User: The target is a thioredoxin family protein from Maribellus.

Target sequence: MIVAKNEIVSAKLENLQNKYLLEILDNSFQFNPEMRLSTVYEDTLSFIDILSKEPKLIFYFSGLTCESCVQSELLRLKGKSKDIDSDNIILLVAYENIRSLFLMCRSNEVNYPAYIILEDSFGLNADAQHLPYYFVADDYLWMKDFFAIDQNTPEITDKYLEIIFSKYFQ

Starting antibody Fv, numbered sequentially along each chain: VH: QVQLQQWGAGLLKPSETLSLTCAVYGVFLTRFISYWIRQPPGKGLEWIGEIWNKGTAFYNPSLKSRVTISVDTSKNQFSLKLSSVTAADTAVYYCARLFFTSDKYPTGSTLIWGQGTMVTVSS VL: DIQMTQSPSSLSASVGDRVTITCRASQSVGITVNWYQQKPGKAPKLLIYAASNLESGVPSRFSGSGSGTDFTLTISSLQPEDFATYYCQQEYSPPSTFGQGTKLEIK

Co-folded model of the target and the binder:
């Protein structure tokens, strides 16, 4: 009983330490404005085309991200964003084709703009671990408020979203 | 009201090419997915393939070497060609189209079917 | 290819009965399962998409549930117009595949 409890606490600490390091390493990044994207309708565009002077909250995940993790996070995001213009929230997804994006969007009743990244990834340290993450971006192209998602501490993700919505979308 | 009407030759000889056309009436939308599905007599449904509005197609691997789906947006039509037919290709062939009402994501879509075309391949 | 196995292959029920049709996938398909109704001589009609979402215009007595490999279509109170054959379909992986169908007969 005591040994199992210590193992749970130790695992959470290890995850939080990893998250802290990723947030240091990946939060200093300038985006390639010409990164190619596609819609479910086969429209090709560049990363700069989905940005503006107005900040965007971006939720990134890949085909290697666990499906239940994506579903849980989409549900959280919908619950937290009811008063936010849906065009301020963007899904960027590293899927192999538009059919996969379409089915994900339909299955989760996604009401946000969603795009496939036609490159492998941004090349962040979080990408090497196949982690989903949030960040804020505008047409200045610098990473803002990078947040590596840890499913084991969902209350931290709730607080992150509350802070971001207050900071950028009020 | 939105309707899909389909036509093409219903009786073929082995080795001929099946050619069916599906026309869409009552709607002028530019965002859609077009499908062909078949049903052998007394049997279940089989997905032949689908084509997205800019031409990306996905085909059933069992038919891929013989099947082509194409779209003609100017006529609001799409078509199926299946080459080298045999008796095993005898079926009712259905066209269907999924229509989208959003430019950004696939919520608010509706699937409409054609009436079906019985195609018989003589032995 | 992912196989979709429906059961039962046929059933008879009375108006007002609760009817349950099941579909099992040969591997996980998440929630990407649709249900169709087909009447003789007619094209199929979509009832349920993404396991549990009711298509517009479909009566609320129809419902769907399930995820992974096991899926269920339920008719809560059978009506005379529900006499038909029902098909499940997975769209998780090409080729999209259908179950063999369940023929529902009204007593």
């Amino acid at each position: 009983m005591i040994v199992a409890k210590n193992e749970i606490v130790s695992a959470k600490l290890e995850n939080l330490q990893n998250k802290y390091l990723l947030e240091i390493l990946d939060n200093s990044f300038q985006f390639n404005p010409e990164m190619r994207l596609s819609t479910v309708y086969e429209d090709t565009l560049s990363f700069i085309d989905i940005l503006s002077k107005e900040p965007k909250l971006i939720f990134y995940f890949s085909g290697l991200t666990c499906e239940s993790c994506v579903q849980s996070e989409l549900l959280r995001l919908k619950g937290k964003s009811k008063d936010i213009d849906s065009d301020n929230i963007i899904l960027l997804v590293a899927y192999e084709n538009i059919r996969s994006l379409f089915l994900m969007c339909r299955s989760n009743e996604v009401n946000y703009p969603a795009y496939i990244i036609l490159e492998d990834s941004f090349g962040l340290n979080a990408d090497a671990q196949h982690l989903p993450y949030y960040f804020v971006a505008d047409d200045y192209l610098w990473m803002k408020d990078f947040f590596a998602i840890d499913q084991n501490t969902p209350e931290i993700t709730d607080k992150y979203l509350e802070i971001i919505f207050s900071k950028y979308f009020q | 009201q939105v309707q899909l009407q389909q036509w093409g030759a219903g009786l073929l000889k082995p080795s001929e090419t099946l050619s069916l056309t599906c026309a869409v009436y009552g709607v002028f939308l530019t965002r859609f997915i077009s499908y062909w599905i078949r049903q052998p007599p007394g049997k279940g449904l089989e997905w032949i393939g689908e084509i997205w509005n800019k031409g990306t197609a996905f085909y059933n691997p069992s038919l891929k070497s013989r099947v082509t789906i194409s779209v003609d947006t100017s006529k609001n039509q799409f078509s199926l060609k299946l080459s080298s037919v045999t008796a095993a290709d005898t079926a009712v062939y259905y066209c269907a189209r999924l229509f989208f009402t959003s430019d950004k994501y696939p919520t608010g879509s509706t699937l409409i079917w054609g009436q079906g075309t019985m195609v018989t391949v003589s032995s | 290819d992912i196989q979709m196995t429906q059961s039962p292959s046929s059933l008879s029920a009375s108006v007002g009965d609760r009817v349950t049709i099941t579909c099992r996938a040969s591997q996980s398909v998440g929630i990407t399962v649709n249900w169709y109704q087909q009447k003789p001589g007619k094209a199929p009609k979509l009832l349920i998409y993404a396991a549990s979402n009711l298509e517009s215009g479909v009566p609320s007595r129809f419902s769907g549930s399930g995820s992974g490999t096991d899926f269920t279509l339920t008719i809560s109170s059978l009506q005379p117009e529900d006499f038909a054959t029902y098909y499940c379909q997975q769209e998780y992986s090409p080729p999209s595949t259908f179950g063999q169908g369940t023929k529902l007969e009204i007593k």

Expert: All structures and outcomes here are computed predictions, so real binding may differ.

User: Round one changes heavy isoleucine 33 to leucine and heavy glutamate 50 to glutamine. The isoleucine rests against target Phe102, and the glutamate forms a salt bridge with target Arg99. Is this expected to increase affinity?

Expert: No; a large decrease is expected, and the starting design stays. The variant cannot be placed reliably, so its contacts are unknown. Removing the charge opposite target Arg99 is a plausible cause, though leucine's different branching may also matter.

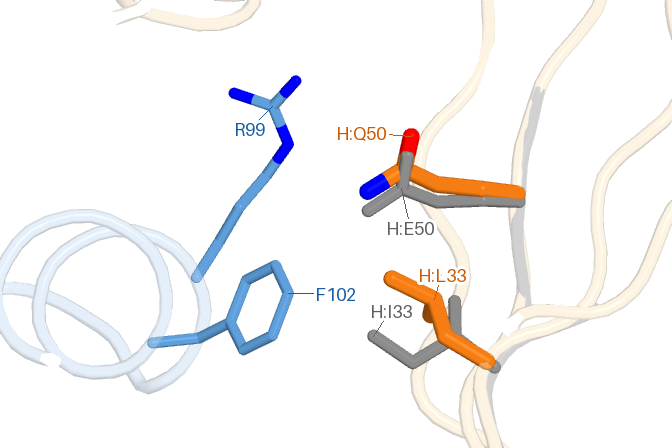
Heavy Leu33 and Gln50 are overlaid on the earlier pose near target Arg99 and Phe102, with old side chains gray, new ones orange and target residues blue. The close-ups each come from a single predicted structure, whose polar contacts are dashed; a bond that most other predictions lack is treated as absent in the text.

User: Heavy Thr56 hydrogen-bonds to target Glu42, while heavy Tyr105 bonds to target Tyr41 and Asn111 and lies against Tyr112. If I change threonine 56 to isoleucine and tyrosine 105 to leucine, does predicted binding go down?

Expert: Yes, it drops. Heavy Leu105 contacts target Cys105 instead. Heavy Ile56 reaches target Glu42 through its backbone and by packing, but lacks a hydroxyl for the carboxylate, which may contribute.

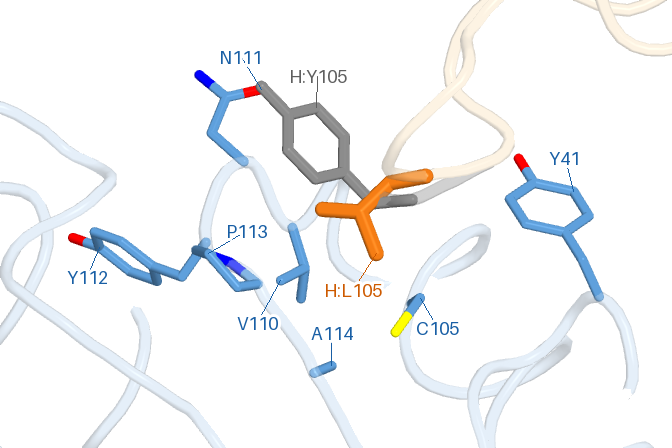
Heavy tyrosine 105 to leucine is shown with target Tyr41, Cys105, Asn111 and Tyr112.

User: Suppose heavy tyrosine 105 to leucine comes with heavy asparagine 53 to serine, where the asparagine only grazes target Tyr41 and Glu42. Does this outperform the best design so far?

Expert: No, they are predicted to perform alike, so neither substitution is kept. Heavy Ser53 makes a backbone hydrogen bond to target Glu42, and heavy Leu105 meets target Val40 and Cys105. This points to heavy Ile56 as the previous round's problem, unless the serine is compensating here.

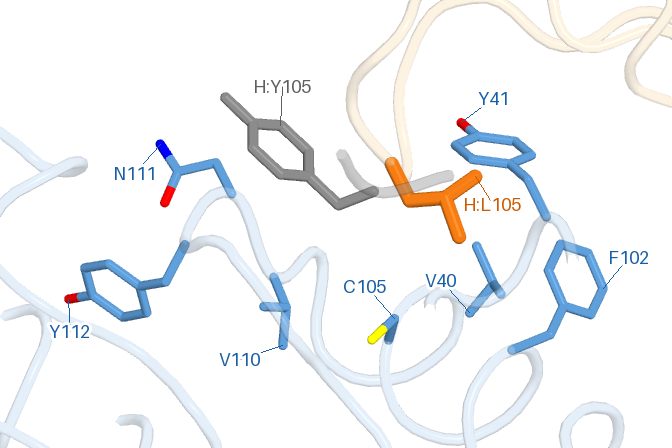
Heavy tyrosine 105 to leucine is shown with target Val40, Tyr41, Phe102 and Cys105.

User: Heavy Ser102 bonds through its backbone to target Tyr41, and heavy Ser109 skims target Arg106. Is changing serine 102 to arginine and serine 109 to proline expected to increase affinity?

Expert: No; a decrease is expected. Both contacts persist, and light Glu91 even gains a salt bridge to target Arg106, so the contacts do not explain the loss.

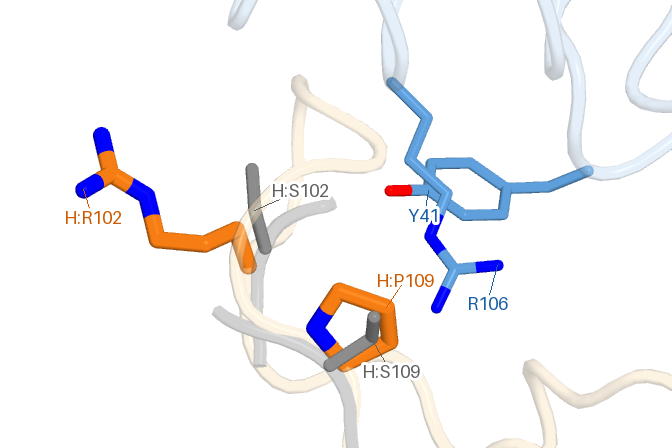
Heavy serine 102 to arginine and serine 109 to proline appear beside target Tyr41 and Arg106.

User: Heavy Trp52 covers target Val40, Ile98, Arg99 and Phe102. If I change tryptophan 52 to tyrosine, plus heavy tyrosine 105 to phenylalanine beside target Tyr41, Asn111 and Tyr112, does binding go down?

Expert: No, predicted binding goes up, making this the best design so far. Heavy Tyr52 trades target Phe102 for Glu42, and heavy Gly55 adds a backbone bond to that glutamate. Heavy Phe105 lies against target Tyr41 and Ala114. The smaller ring at heavy 52 may let its loop settle around the carboxylate, but neither substitution is tested alone.

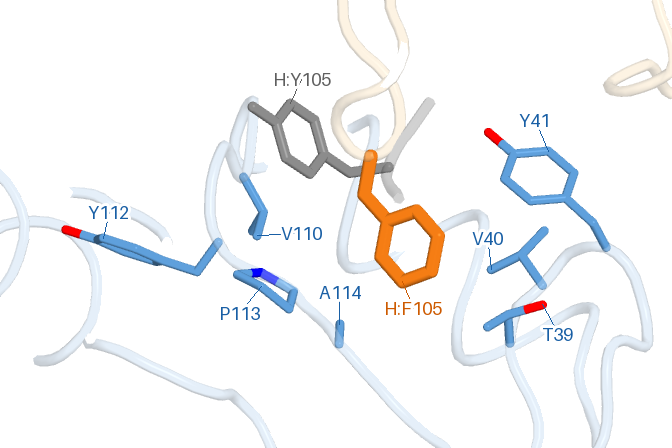
Heavy tyrosine 105 to phenylalanine is shown with target Tyr41, Tyr112 and Ala114.

User: In that design, heavy Thr56 bonds to target Glu42 and touches Ile98, while light Glu55 brushes target Arg106. Does a variant changing threonine 56 to phenylalanine and glutamate 55 to tryptophan outperform it?

Expert: No, it is predicted to underperform. Heavy Phe56 spreads over target Glu42, Asn97 and Ile98 but loses the side-chain hydrogen bond, again suggesting that the hydroxyl matters. Light Trp55 finds no stable contact, and heavy Ser109 loses a bond to target Arg106.

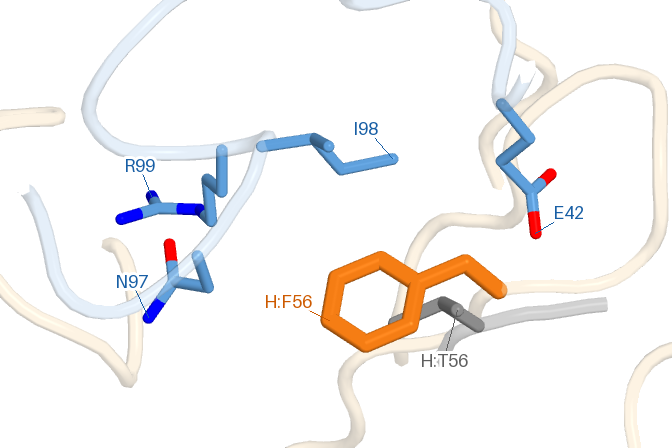
Heavy threonine 56 to phenylalanine is shown with target Glu42, Asn97, Ile98 and Arg99.

User: Heavy Phe58 leans on target Asn97 and Arg99, and heavy Phe100 on target Tyr41 and Phe102. Is changing phenylalanine 58 to leucine and phenylalanine 100 to valine expected to increase affinity?

Expert: No; a large decrease is expected. Heavy Leu58 retains only target Arg99, and heavy Val100 only target Tyr41. The smaller side chains probably cannot span the surfaces that the flat rings cover.

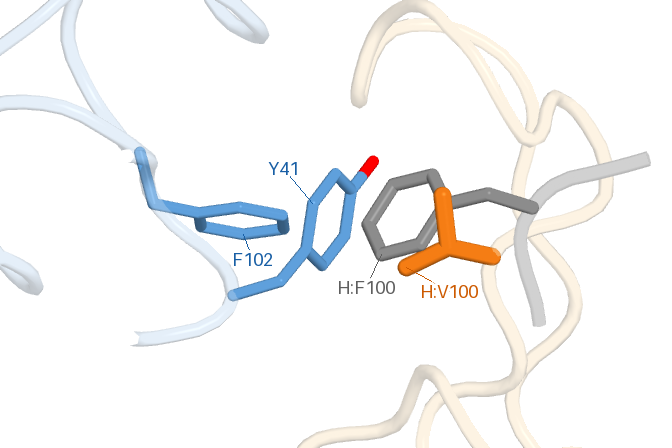
Heavy phenylalanine 100 to valine is shown with target Tyr41 and Phe102.

User: Heavy Tyr52 contacts target Val40, Glu42, Ile98 and Arg99, sharing that arginine with heavy Phe58. If I change tyrosine 52 to asparagine and phenylalanine 58 to arginine, does binding go down?

Expert: Yes, predicted binding drops sharply, and no dependable arrangement of the complex emerges. Losing both rings probably removes important packing, and the new positive charge may repel target Arg99.

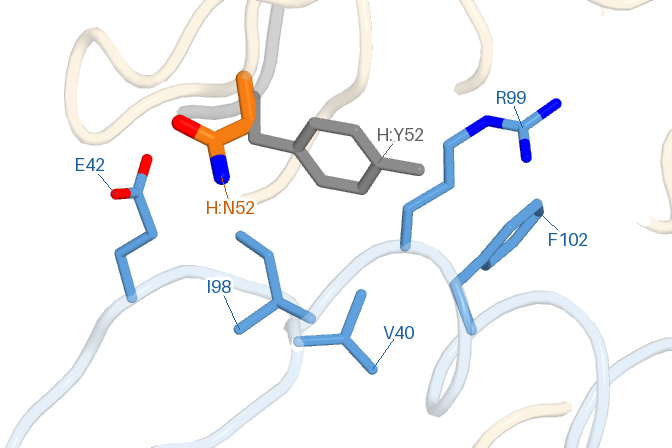
Heavy tyrosine 52 to asparagine is overlaid on the earlier pose near target Val40, Glu42, Ile98 and Arg99.

User: Light Pro94 sits against target Arg99, which light Ser96 just reaches. Does a variant changing proline 94 to isoleucine and serine 96 to alanine outperform the best design so far?

Expert: Yes, it is predicted to outperform, and both substitutions carry forward. Their contacts stay much the same, while heavy Phe105 stops packing against target Tyr41, so the gain has no clear explanation. More nonpolar surroundings may suit the hydrocarbon stem of target Arg99.

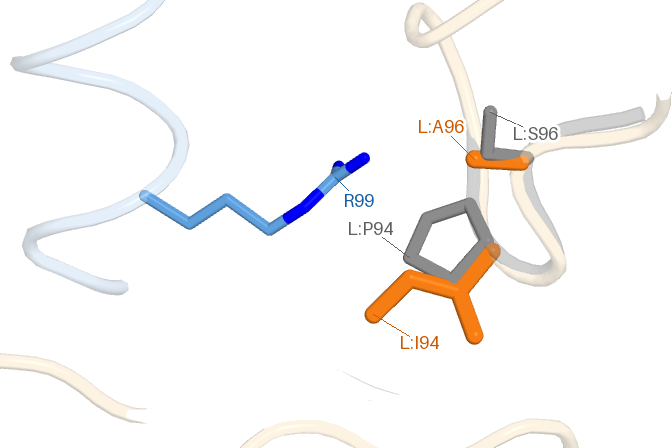
Light proline 94 to isoleucine and serine 96 to alanine appear beside target Arg99.

User: Heavy Phe100 spans target Tyr41 and Phe102, and light Tyr49 lies along target Arg106. Is changing phenylalanine 100 to leucine and tyrosine 49 to glutamine expected to increase affinity?

Expert: No; a decrease is expected. Heavy Leu100 misses target Phe102, as valine does, suggesting that the ring's reach matters. However, target Arg106 also changes partners, gaining polar contacts with light Gln49 and Glu91 while losing heavy Leu98 and Ser109.

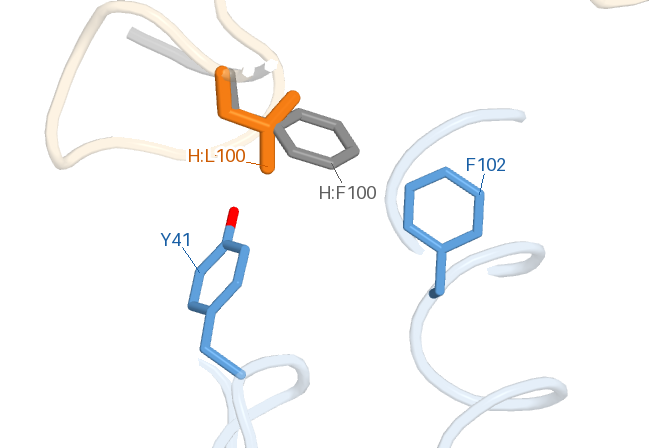
Heavy phenylalanine 100 to leucine is shown with target Tyr41 and Phe102.

User: Heavy Phe105 now touches target Asn111 and Tyr112 and bonds through its backbone to Tyr41. Light Ile31 meets target Ser107. If I change phenylalanine 105 to tyrosine and isoleucine 31 to leucine, does binding go down?

Expert: No, predicted binding holds steady, and the design stays unchanged. Both new residues make only glancing contacts, so these positions seem tolerant. This also hints that heavy Tyr52 matters more to round five's gain.

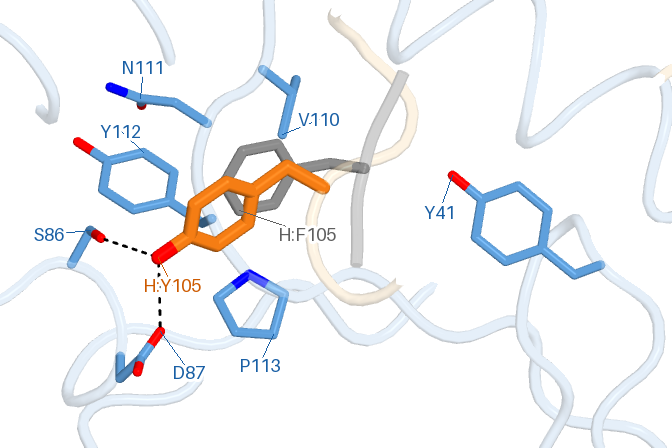
Heavy phenylalanine 105 to tyrosine is shown with target Tyr41, Val110, Asn111 and Tyr112.

User: Heavy Tyr52 still covers target Val40, Glu42, Ile98 and Arg99, and light Gly30 grazes target Glu67. Does a variant changing tyrosine 52 to threonine and glycine 30 to alanine outperform the best design so far?

Expert: No, it is predicted to underperform. Light Ala30 gains packing against target Glu67, but heavy Thr52 holds only target Glu42, which loses backbone bonds from heavy Asn53 and Lys54. A ring probably both covers the hydrophobic patch and braces the loop.

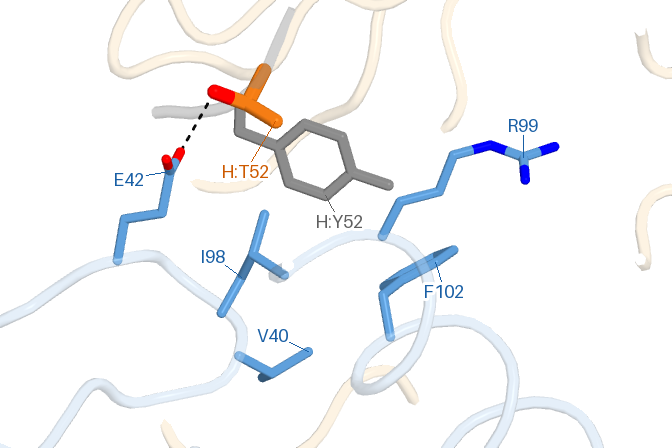
Heavy tyrosine 52 to threonine is shown with target Val40, Glu42, Ile98 and Arg99.

User: Heavy Lys54 contacts target Glu42 and forms a salt bridge with Asp43, while heavy Ser102 bonds to target Tyr41. Is changing lysine 54 to histidine and serine 102 to valine expected to increase affinity?

Expert: No; a decrease is expected. Heavy His54 bonds to target Tyr41 and Glu42, but histidine is mostly uncharged and the salt bridge disappears. Heavy Val102 has no lasting contact. Either loss could be responsible.

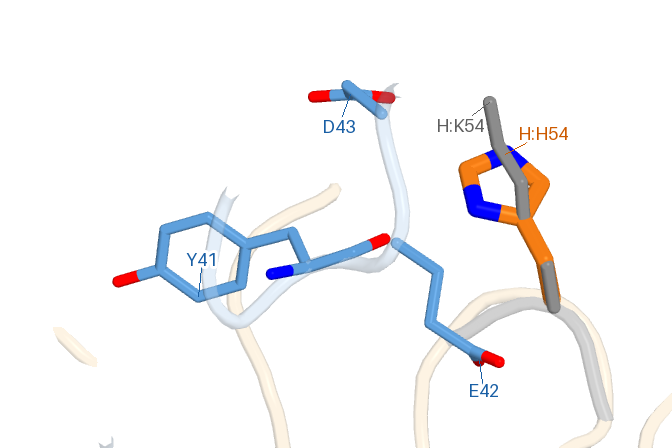
Heavy lysine 54 to histidine is shown with target Tyr41, Glu42 and Asp43.

User: Heavy Asp103 brushes target Tyr41, and heavy Pro106 rests on target Phe102 and Cys105. If I change aspartate 103 to tryptophan and proline 106 to methionine, does binding go down?

Expert: No, it is predicted to hold steady, and neither substitution is kept. Heavy Trp103 reaches target Pro113, while heavy Met106 retains only target Cys105. The gain and loss may cancel.

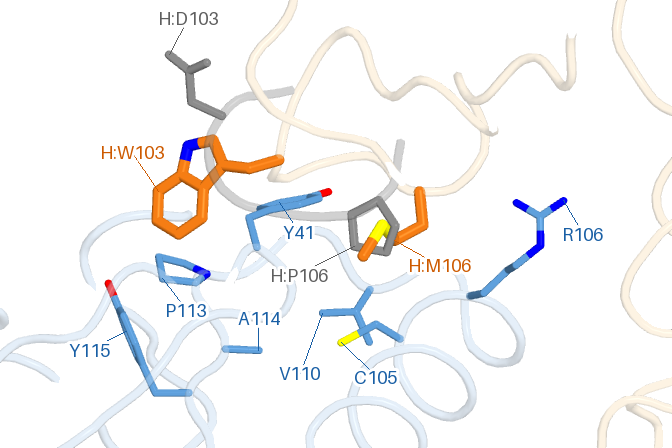
Heavy aspartate 103 to tryptophan and proline 106 to methionine appear with target Tyr41, Cys105 and Pro113.

User: Heavy Lys54 engages target Glu42 and Asp43, and heavy Thr107 hydrogen-bonds to target Asn111. Does a variant changing lysine 54 to asparagine and threonine 107 to glutamine outperform the best design so far?

Expert: No, it is predicted to underperform by a wide margin. Both new residues make only faint contacts, and target Glu42 also loses contacts with heavy Tyr52, Asn53 and Gly55. The lysine's salt bridge may help anchor this loop, though the lost bond at heavy 107 could contribute.

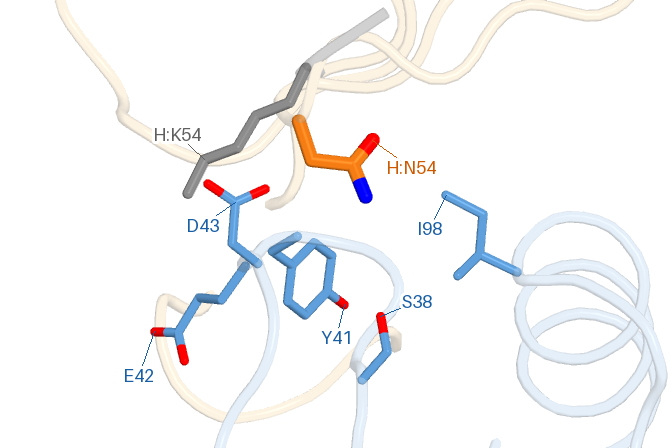
Heavy lysine 54 to asparagine is shown with target Ser38, Tyr41, Glu42 and Asp43.

User: Which design is best overall?

Expert: Round nine's design, carrying heavy Tyr52 and Phe105 with light Ile94 and Ala96, is predicted to be far better than the start, with a confidently modelled interface.

Its sequence: VH: QVQLQQWGAGLLKPSETLSLTCAVYGVFLTRFISYWIRQPPGKGLEWIGEIYNKGTAFYNPSLKSRVTISVDTSKNQFSLKLSSVTAADTAVYYCARLFFTSDKFPTGSTLIWGQGTMVTVSS VL: DIQMTQSPSSLSASVGDRVTITCRASQSVGITVNWYQQKPGKAPKLLIYAASNLESGVPSRFSGSGSGTDFTLTISSLQPEDFATYYCQQEYSIPATFGQGTKLEIK

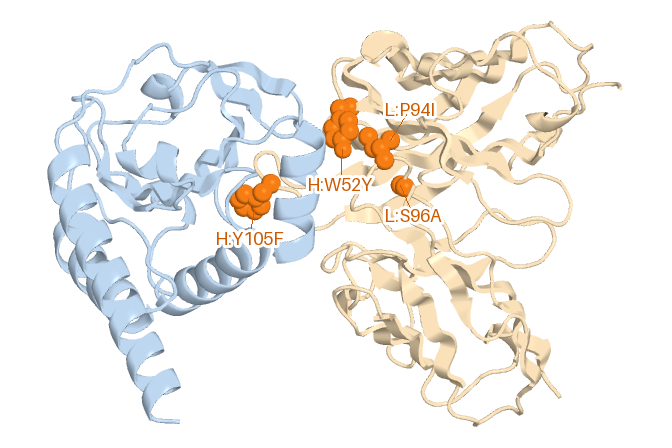
The whole final complex shows the target in pale blue, the binder in pale orange and the changed side chains as orange spheres.

User: What does this target want from a binder?

Expert: The predictions favor aromatic rings at heavy 52, 58 and 100, covering target Val40, Tyr41, Ile98, Arg99 and Phe102. They also favor backbone hydrogen bonds from heavy 53 through 56 to target Glu42, a hydroxyl at heavy 56, and lysine at heavy 54 opposite target Asp43. Around target Arg99 they favor heavy Glu50 with nonpolar light 94 and 96, and against target Phe102, heavy Ile33. Heavy 105 appears to accept several large side chains.

Since the substitutions come in pairs, these individual preferences are inferences. The predictions argue against replacing the central rings with nonaromatic side chains, neutralizing heavy 50 or 54, or putting bulkier residues at heavy 56 or 102.